# Nanobody substitutions against CutA

The target is the divalent-cation tolerance protein CutA from *Helicobacter didelphidarum*.

Target sequence: MNNIFYKLRNKRNDMLIILTTTPNKKEAKNIARILFEYKLVACIQITKISSMYLWESKLCDEKEFLLYIKTQQKHAETIKNIIIQYHSYDIPEIIEIAPNNVNKKYLEWIRTTT

Starting nanobody, numbered sequentially along the chain: QVQLVESGGGSVQPGESLRLSCQASGRLSSLVSVAWYRQAPGKQRELVARITSLDETNYGDSAWGRFTISRDNTRNTVYLQMTSLNVEDTAVYYCNGLRVVYGEKSSLESYWGRGTQVTVSS

Here is the predicted structure of the unmutated complex.
Amino acid sequence: MNNIFYKLRNKRNDMLIILTTTPNKKEAKNIARILFEYKLVACIQITKISSMYLWESKLCDEKEFLLYIKTQQKHAETIKNIIIQYHSYDIPEIIEIAPNNVNKKYLEWIRTTT
Amino acid sequence: QVQLVESGGGSVQPGESLRLSCQASGRLSSLVSVAWYRQAPGKQRELVARITSLDETNYGDSAWGRFTISRDNTRNTVYLQMTSLNVEDTAVYYCNGLRVVYGEKSSLESYWGRGTQVTVSS
């Protein structure tokens, strides 16, 4: 039974995942520290990645750092604006992902932490 | 509501130094960051230096190596120490502060001072 109205009324999951990438680890940690200082995030996982893409018909392959940010929807705009303010790229990648489901205790932890 | 008041501007000769001050009306530690921007006649406002509540600093290209930003929470003041000034540093210098505002959802509010003039001429 997939009632769209019922899903909208029962959507209590306000967890949000925000993804962004930085050119180096120092910048990633600086952004993370500010977000934690102001209690905007519950967890930030940082990992080194290879970013591959085509630019002007050339294959680019660069090392970057991915920030996997876990928070509540209510902080989405604030976090995005802070990232834009402190990011070295003119147009940083900032992608919001709303998970369909989150286990109850983890969601409670995110809500109480932020 | 945060008020930011700049001071320390003036006229100097090339090669000289100046220290700008930005005093906040509230607690400086409550601001995410404080930054100095400048705007020369006919040019767009550009970042000079930024310092966060965790004392992390960033510098614009024009300031790198010559300017130092610092803050003093006990005086609610952020300083910009400028050395080796040249004519291209002539501009109005503005202090900018960012504050997280909490409510049903959070927001990031920006506050600007009125600016202080720095003039470098022979």

All structures and effects on binding are a model's estimates, presumably reasonable but never measured.

## CDR3 along target Tyr38, Lys74 and Thr78

The first mutant of the nanobody, Tyr102→Gly + Ser106→Trp, is predicted to bind far worse than its parent, the starting design. In the parent, Tyr102 hydrogen-bonds to the backbone of target Tyr38, and Ser106 to target Lys74, His75 and Thr78. The mutant cannot be placed reliably. Glycine removes one anchoring side chain, and tryptophan probably crowds the other site.

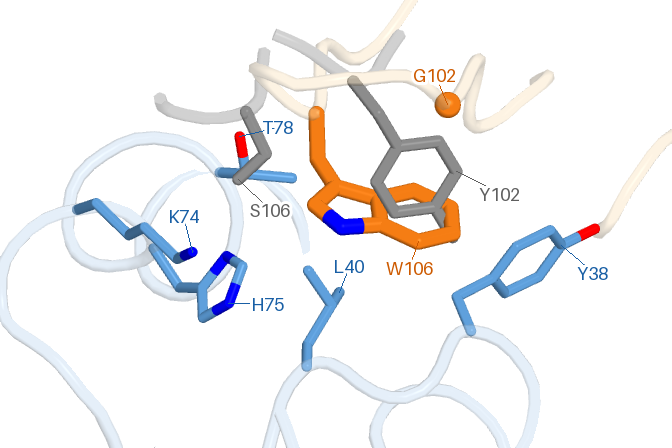
Ser106→Trp + Tyr102→Gly near target Tyr38, Lys74, His75 and Thr78, with old side chains gray, new ones orange and target residues blue. The close-ups each come from a single predicted structure, whose polar contacts are dashed; the text follows the consensus of the predictions, so the two can differ.

With Lys105→Tyr + Ser107→Gln, computed binding is essentially unchanged, and the parent stays. Tyrosine lies against target Lys74 as lysine did, and residue 107 still bonds to target Thr78 through its backbone. Neither contact seems to need the original side chain.

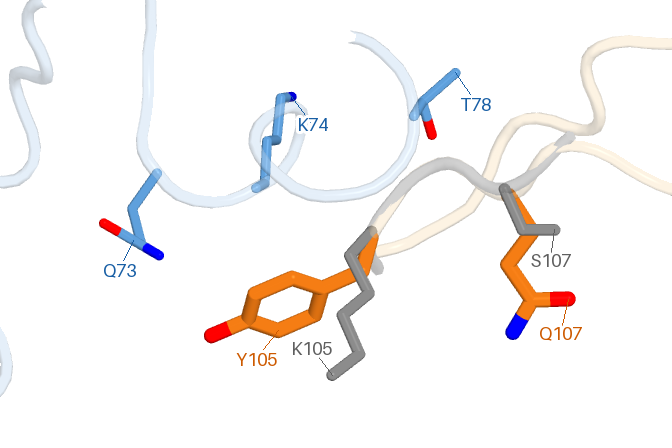
Lys105→Tyr + Ser107→Gln beside target Gln73, Lys74 and Thr78.

Val100→Gln + Ser106→His lowers predicted affinity sharply. Val100 had rested against target Tyr38 and Thr78, but the mutant has no dependable binding mode. A polar amide may suit that site poorly, and histidine may be too large for serine's hydrogen-bond network.

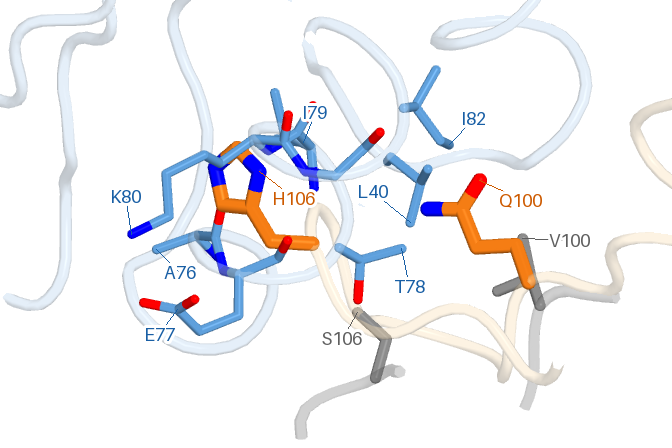
Ser106→His + Val100→Gln laid onto the parent's pose, near target Leu40, Thr78 and Ile82.

## CDR2 and CDR1 near target residues 85–89

For Asn58→Lys + Lys105→Pro, the modelled interaction gets stronger, and this mutant becomes the parent. Asn58 had no consistent partner, whereas the longer lysine reaches the backbone of target His87 and Tyr89 with hydrogen bonds and lies against Ser88. Pro105 keeps the contact with target Lys74, which gains a salt bridge to binder Glu104. Lysine's reach and a stiffer CDR3 could each contribute.

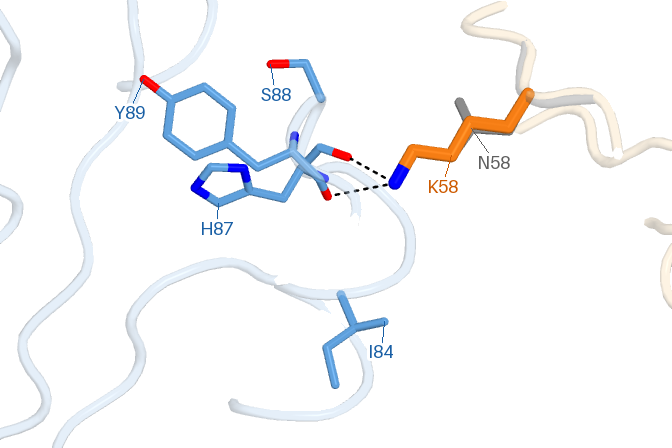
Asn58→Lys near target His87, Ser88 and Tyr89, with the old binder laid onto the new pose.

Computed binding goes down steeply with Val32→Ile + Lys58→Asn. Restoring asparagine forfeits the lysine's contacts. Ile32 meets target Ile34 and Ile82, where valine had touched Tyr38, Gln85 and Tyr86 and made a backbone hydrogen bond to Tyr86. The loss fits a useful role for Lys58, although the rearrangement at 32 may also be costly.

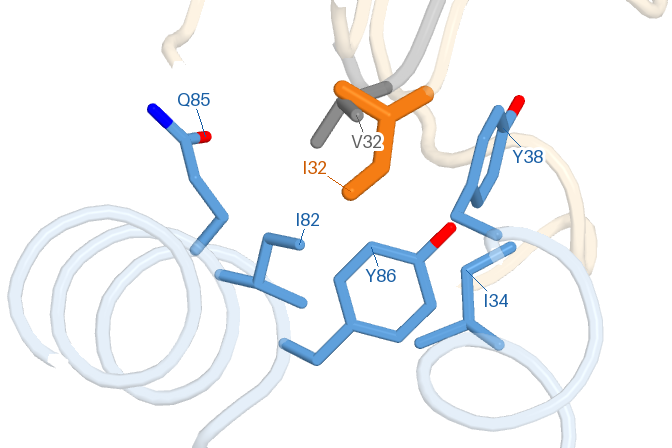
Val32→Ile among target Ile34, Tyr38, Ile82, Gln85 and Tyr86.

## CDR3 and CDR1 around target Tyr38 and the Thr78 helix

The Val100→Leu + Ser107→Glu mutant is predicted to bind worse. Leucine touches target Tyr38 as valine did, and residue 107 only grazes target Thr78 before and after. These contacts do not explain the decline.

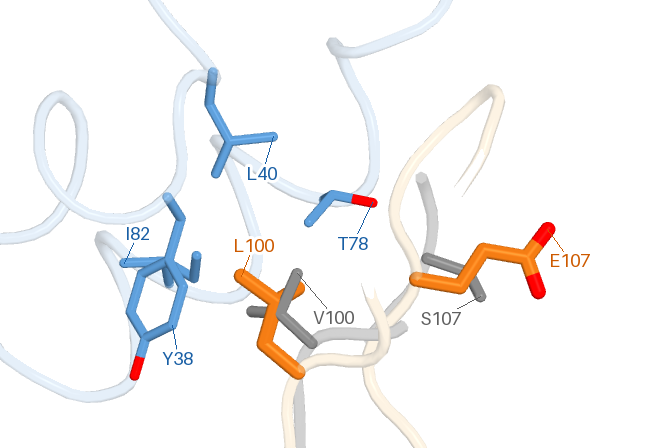
Val100→Leu + Ser107→Glu near target Tyr38, Leu40, Thr78 and Ile82.

Val100→Thr + Ser107→Arg makes the modelled interaction much weaker, and no trustworthy complex emerges. Threonine keeps valine's shape but brings a hydroxyl to a nonpolar contact with target Tyr38. Arginine adds bulk and charge where serine hardly met the target. Either could be responsible.

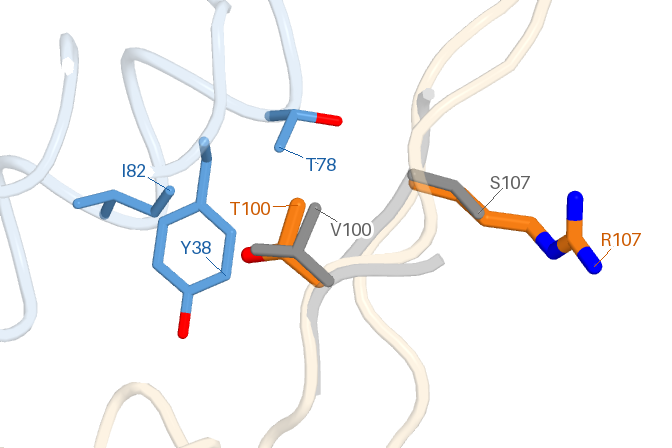
Val100→Thr + Ser107→Arg near target Tyr38, Thr78 and Ile82.

Predicted affinity falls a long way with Leu31→Asn + Tyr102→Trp, and the binder's position becomes uncertain. Leu31 has no persistent target contact in this parent, while Tyr102 lies against target Tyr38. The larger indole may fit poorly there, though Leu31 could matter by shaping CDR1.

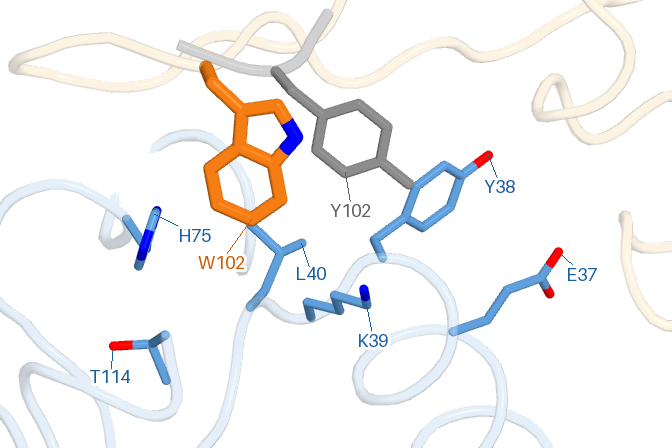
Tyr102→Trp near target Glu37, Tyr38, Lys39 and His75.

Leu98→His + Tyr102→Trp is also predicted to bind far worse. Histidine all but loses leucine's contact with target Gln85. Tryptophan leaves target Tyr38 for Lys39, His75 and Thr114, hydrogen-bonding to the Lys39 backbone. These new contacts apparently do not compensate for those surrendered.

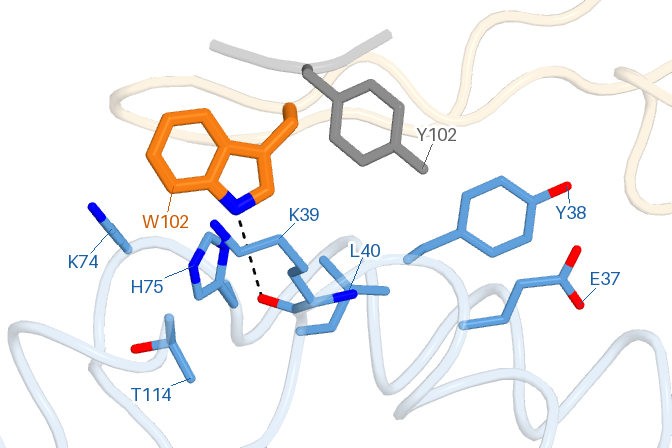
Tyr102→Trp among target Tyr38, Lys39, His75 and Thr114.

With Ser33→Thr + Ser106→Gly, computed binding drops heavily. In the parent, Ser33 hydrogen-bonds to target Gln85 and the Ser106 backbone to target Thr78; the mutant has no credible placement. Glycine may loosen CDR3, or threonine's extra methyl may disturb CDR1.

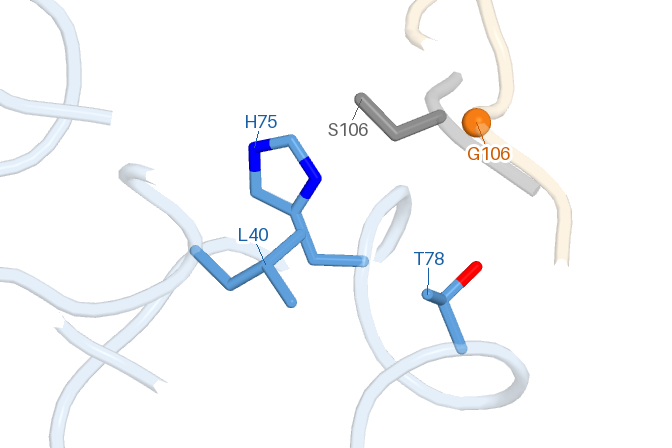
Ser106→Gly beside target Leu40, His75 and Thr78.

The modelled interaction is far weaker for Tyr102→Thr + Leu108→Ile. Threonine scarcely reaches target Tyr38, probably being too short to replace the ring. Ile108 keeps leucine's contact with target Asn81 and adds Thr78, but elsewhere binder Val32 loses target Gln85 and Tyr86, and binder Lys58 loses Ser88.

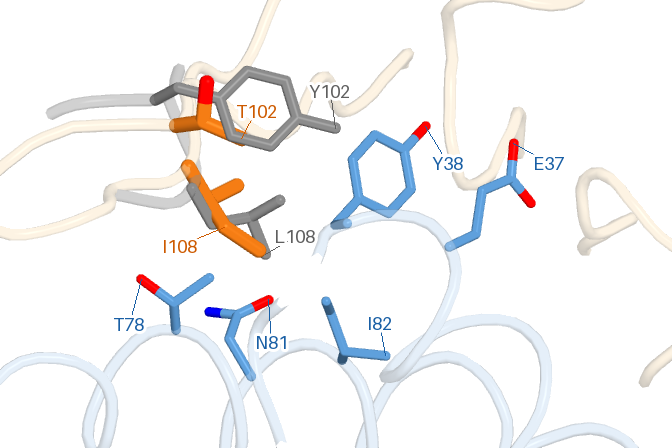
Leu108→Ile + Tyr102→Thr near target Tyr38, Thr78, Asn81 and Ile82.

## CDR1 and CDR2 around target Ile34 and Tyr86

Ser53→Tyr + Ser106→Gly brings a large fall in predicted affinity and leaves the docking unresolved. Ser53 had hydrogen-bonded to target Tyr86, and a ring may not fit in its place. Glycine again strips the side chain from 106, beside target Thr78, so the blame cannot be assigned.

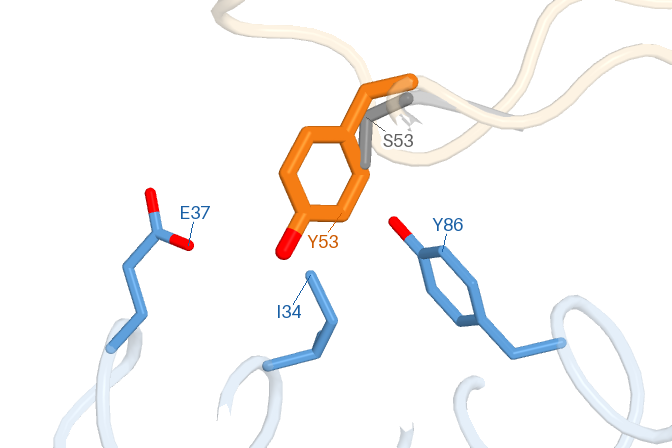
Ser53→Tyr laid onto the parent's pose, near target Ile34, Glu37 and Tyr86.

Computed binding goes far down for Leu54→Val + Tyr102→Phe, again without a reliable complex. Valine may be too short to span target Asn30, Ile34 and Tyr86 as leucine did. Phenylalanine keeps the ring that met target Tyr38 but lacks the hydroxyl, which may matter even though this parent shows no hydrogen bond from it.

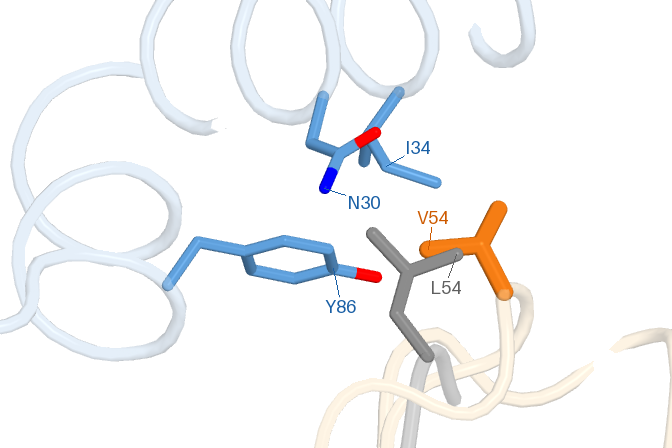
Leu54→Val near target Asn30, Ile34 and Tyr86.

Ser33→Phe + Arg50→Phe is predicted to bind better and becomes the new parent. Both old residues hydrogen-bonded to target Gln85. Now Phe33 nestles against target Ile82, Gln85 and Tyr86, and Phe50 against Tyr86. The binder shifts: its Val32 leaves Gln85 and Tyr86, its Thr52 meets Ile34, and its Ser53 bonds to Tyr38. Covering this largely nonpolar patch with rings plausibly outweighs the lost polar bonds, though neither ring is tested alone.

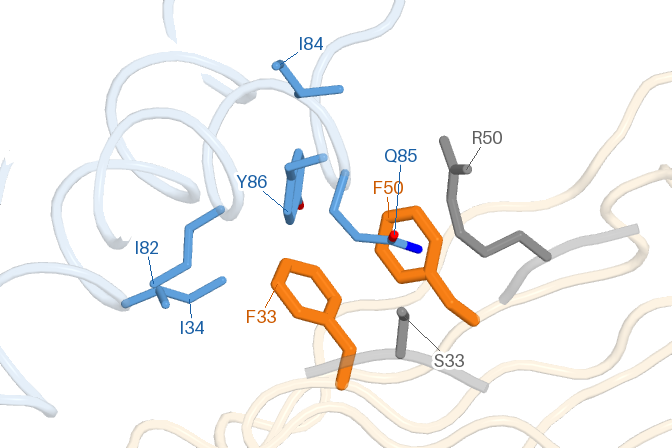
Ser33→Phe + Arg50→Phe against target Ile82, Gln85 and Tyr86.

Predicted affinity falls steeply with Phe33→Ser + Leu54→Ile. Serine gives up the ring's broad contact and only brushes target Gln85. Ile54 touches target Asn30 and Ile34, where leucine had covered Arg33, Ile34 and Glu37, and the hydrogen bond from binder Ser53 to target Tyr38 disappears. The result is consistent with a need for bulk at 33, but does not isolate it.

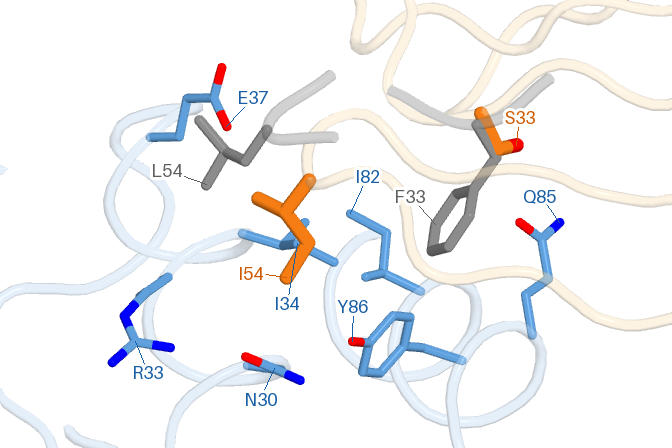
Leu54→Ile + Phe33→Ser near target Arg33, Ile34, Glu37, Ile82 and Gln85.

## The Lys74 edge and the Tyr38–Tyr86 face of the target

Ser106→Pro + Ser107→Lys weakens the modelled interaction greatly, leaving no convincing arrangement of the chains. In this parent, Ser106 hydrogen-bonds to target Lys74, His75 and Thr78, and the Ser107 backbone to Thr78. Proline has neither a hydroxyl nor a backbone NH, so it probably cannot sustain that network. Lysine's charge may add to the cost.

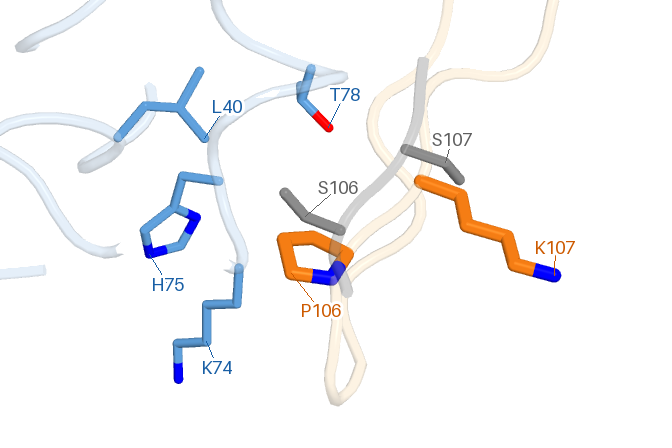
Ser106→Pro + Ser107→Lys beside target Lys74, His75 and Thr78.

The Phe50→Arg + Pro105→Gly mutant is predicted to bind much worse. Arginine still touches target Tyr86 and bonds to the Gln85 backbone. Glycine, however, retains little of proline's contact with target Lys74, and binder Glu104 loses its salt bridge there. A more flexible CDR3 and the missing ring at 50 are both plausible causes.

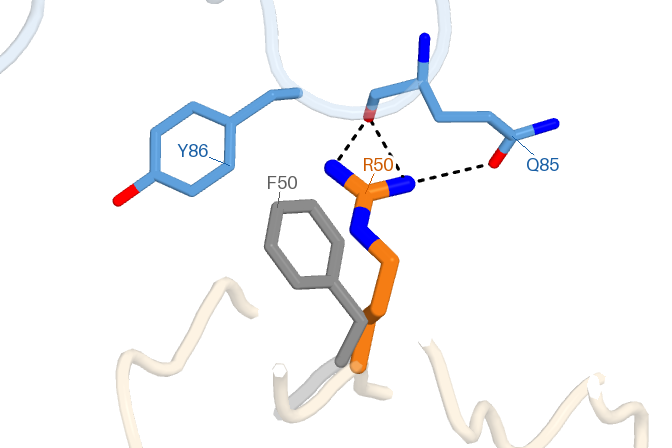
Phe50→Arg next to target Gln85 and Tyr86.

With Val32→Asn + Ser53→Trp, computed binding goes down sharply. Asparagine keeps valine's contact with target Tyr38, adds a hydrogen bond to it and reaches Ile34. Tryptophan trades serine's bond to Tyr38 for one to target Glu37 and also lies against Ile34. Binder Thr52 and Leu54 both lose Ile34, which suggests that the indole displaces its neighbours.

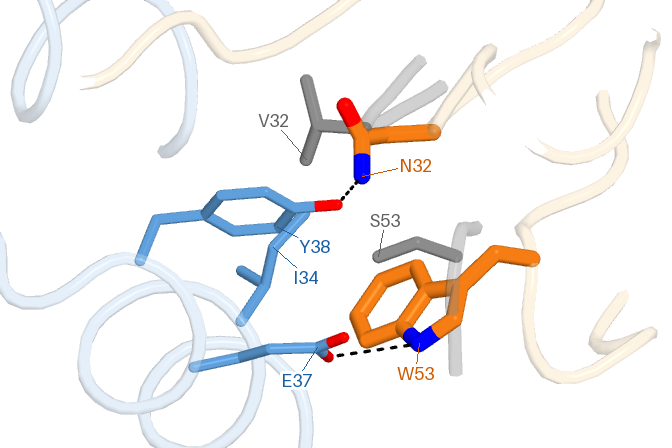
Ser53→Trp + Val32→Asn near target Ile34, Glu37 and Tyr38.

## The interface as a whole

The best design carries Ser33→Phe + Arg50→Phe + Asn58→Lys + Lys105→Pro. It is predicted to bind far better than the starting nanobody, and its interface is modelled with confidence.

Final sequence: QVQLVESGGGSVQPGESLRLSCQASGRLSSLVFVAWYRQAPGKQRELVAFITSLDETKYGDSAWGRFTISRDNTRNTVYLQMTSLNVEDTAVYYCNGLRVVYGEPSSLESYWGRGTQVTVSS

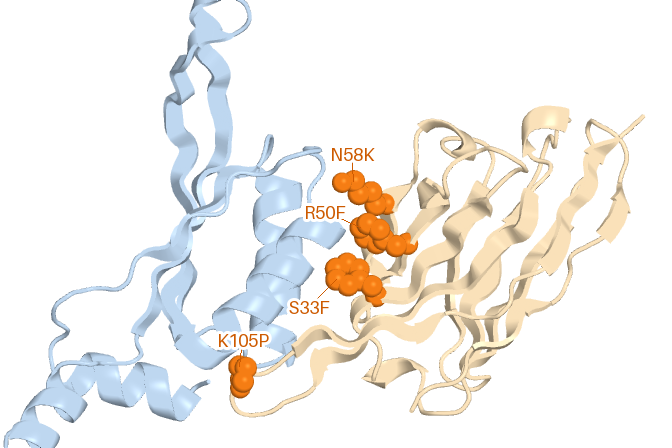
The final complex, with the target pale blue, the binder pale orange and side chains that differ from the start as orange spheres.

Because substitutions come in pairs, preferences at single positions remain inferences. The predictions favor aromatic rings at binder positions 33 and 50, covering the target's Ile82, Gln85 and Tyr86 patch, with a long hydrogen-bond donor, Lys58, reaching the backbone around target residues 86–89. They favor keeping Val32, a small Ser53, Val100 and Tyr102 around target Tyr38, and Leu54 across target Arg33, Ile34 and Glu37.

At the target's Lys74–Thr78 edge, the favored arrangement is a small, hydrogen-bonding Ser106, preceded by Pro105 and by Glu104 paired with Lys74. Position 105 also accommodates lysine or tyrosine, and 107 accommodates glutamine.

The predictions argue against replacing Tyr102 or Ser106, since every mutant that does so fares far worse. They also disfavor large rings at 53, β-branched residues at 54, polar or larger side chains at 100, glycine at 105 and charge at 107.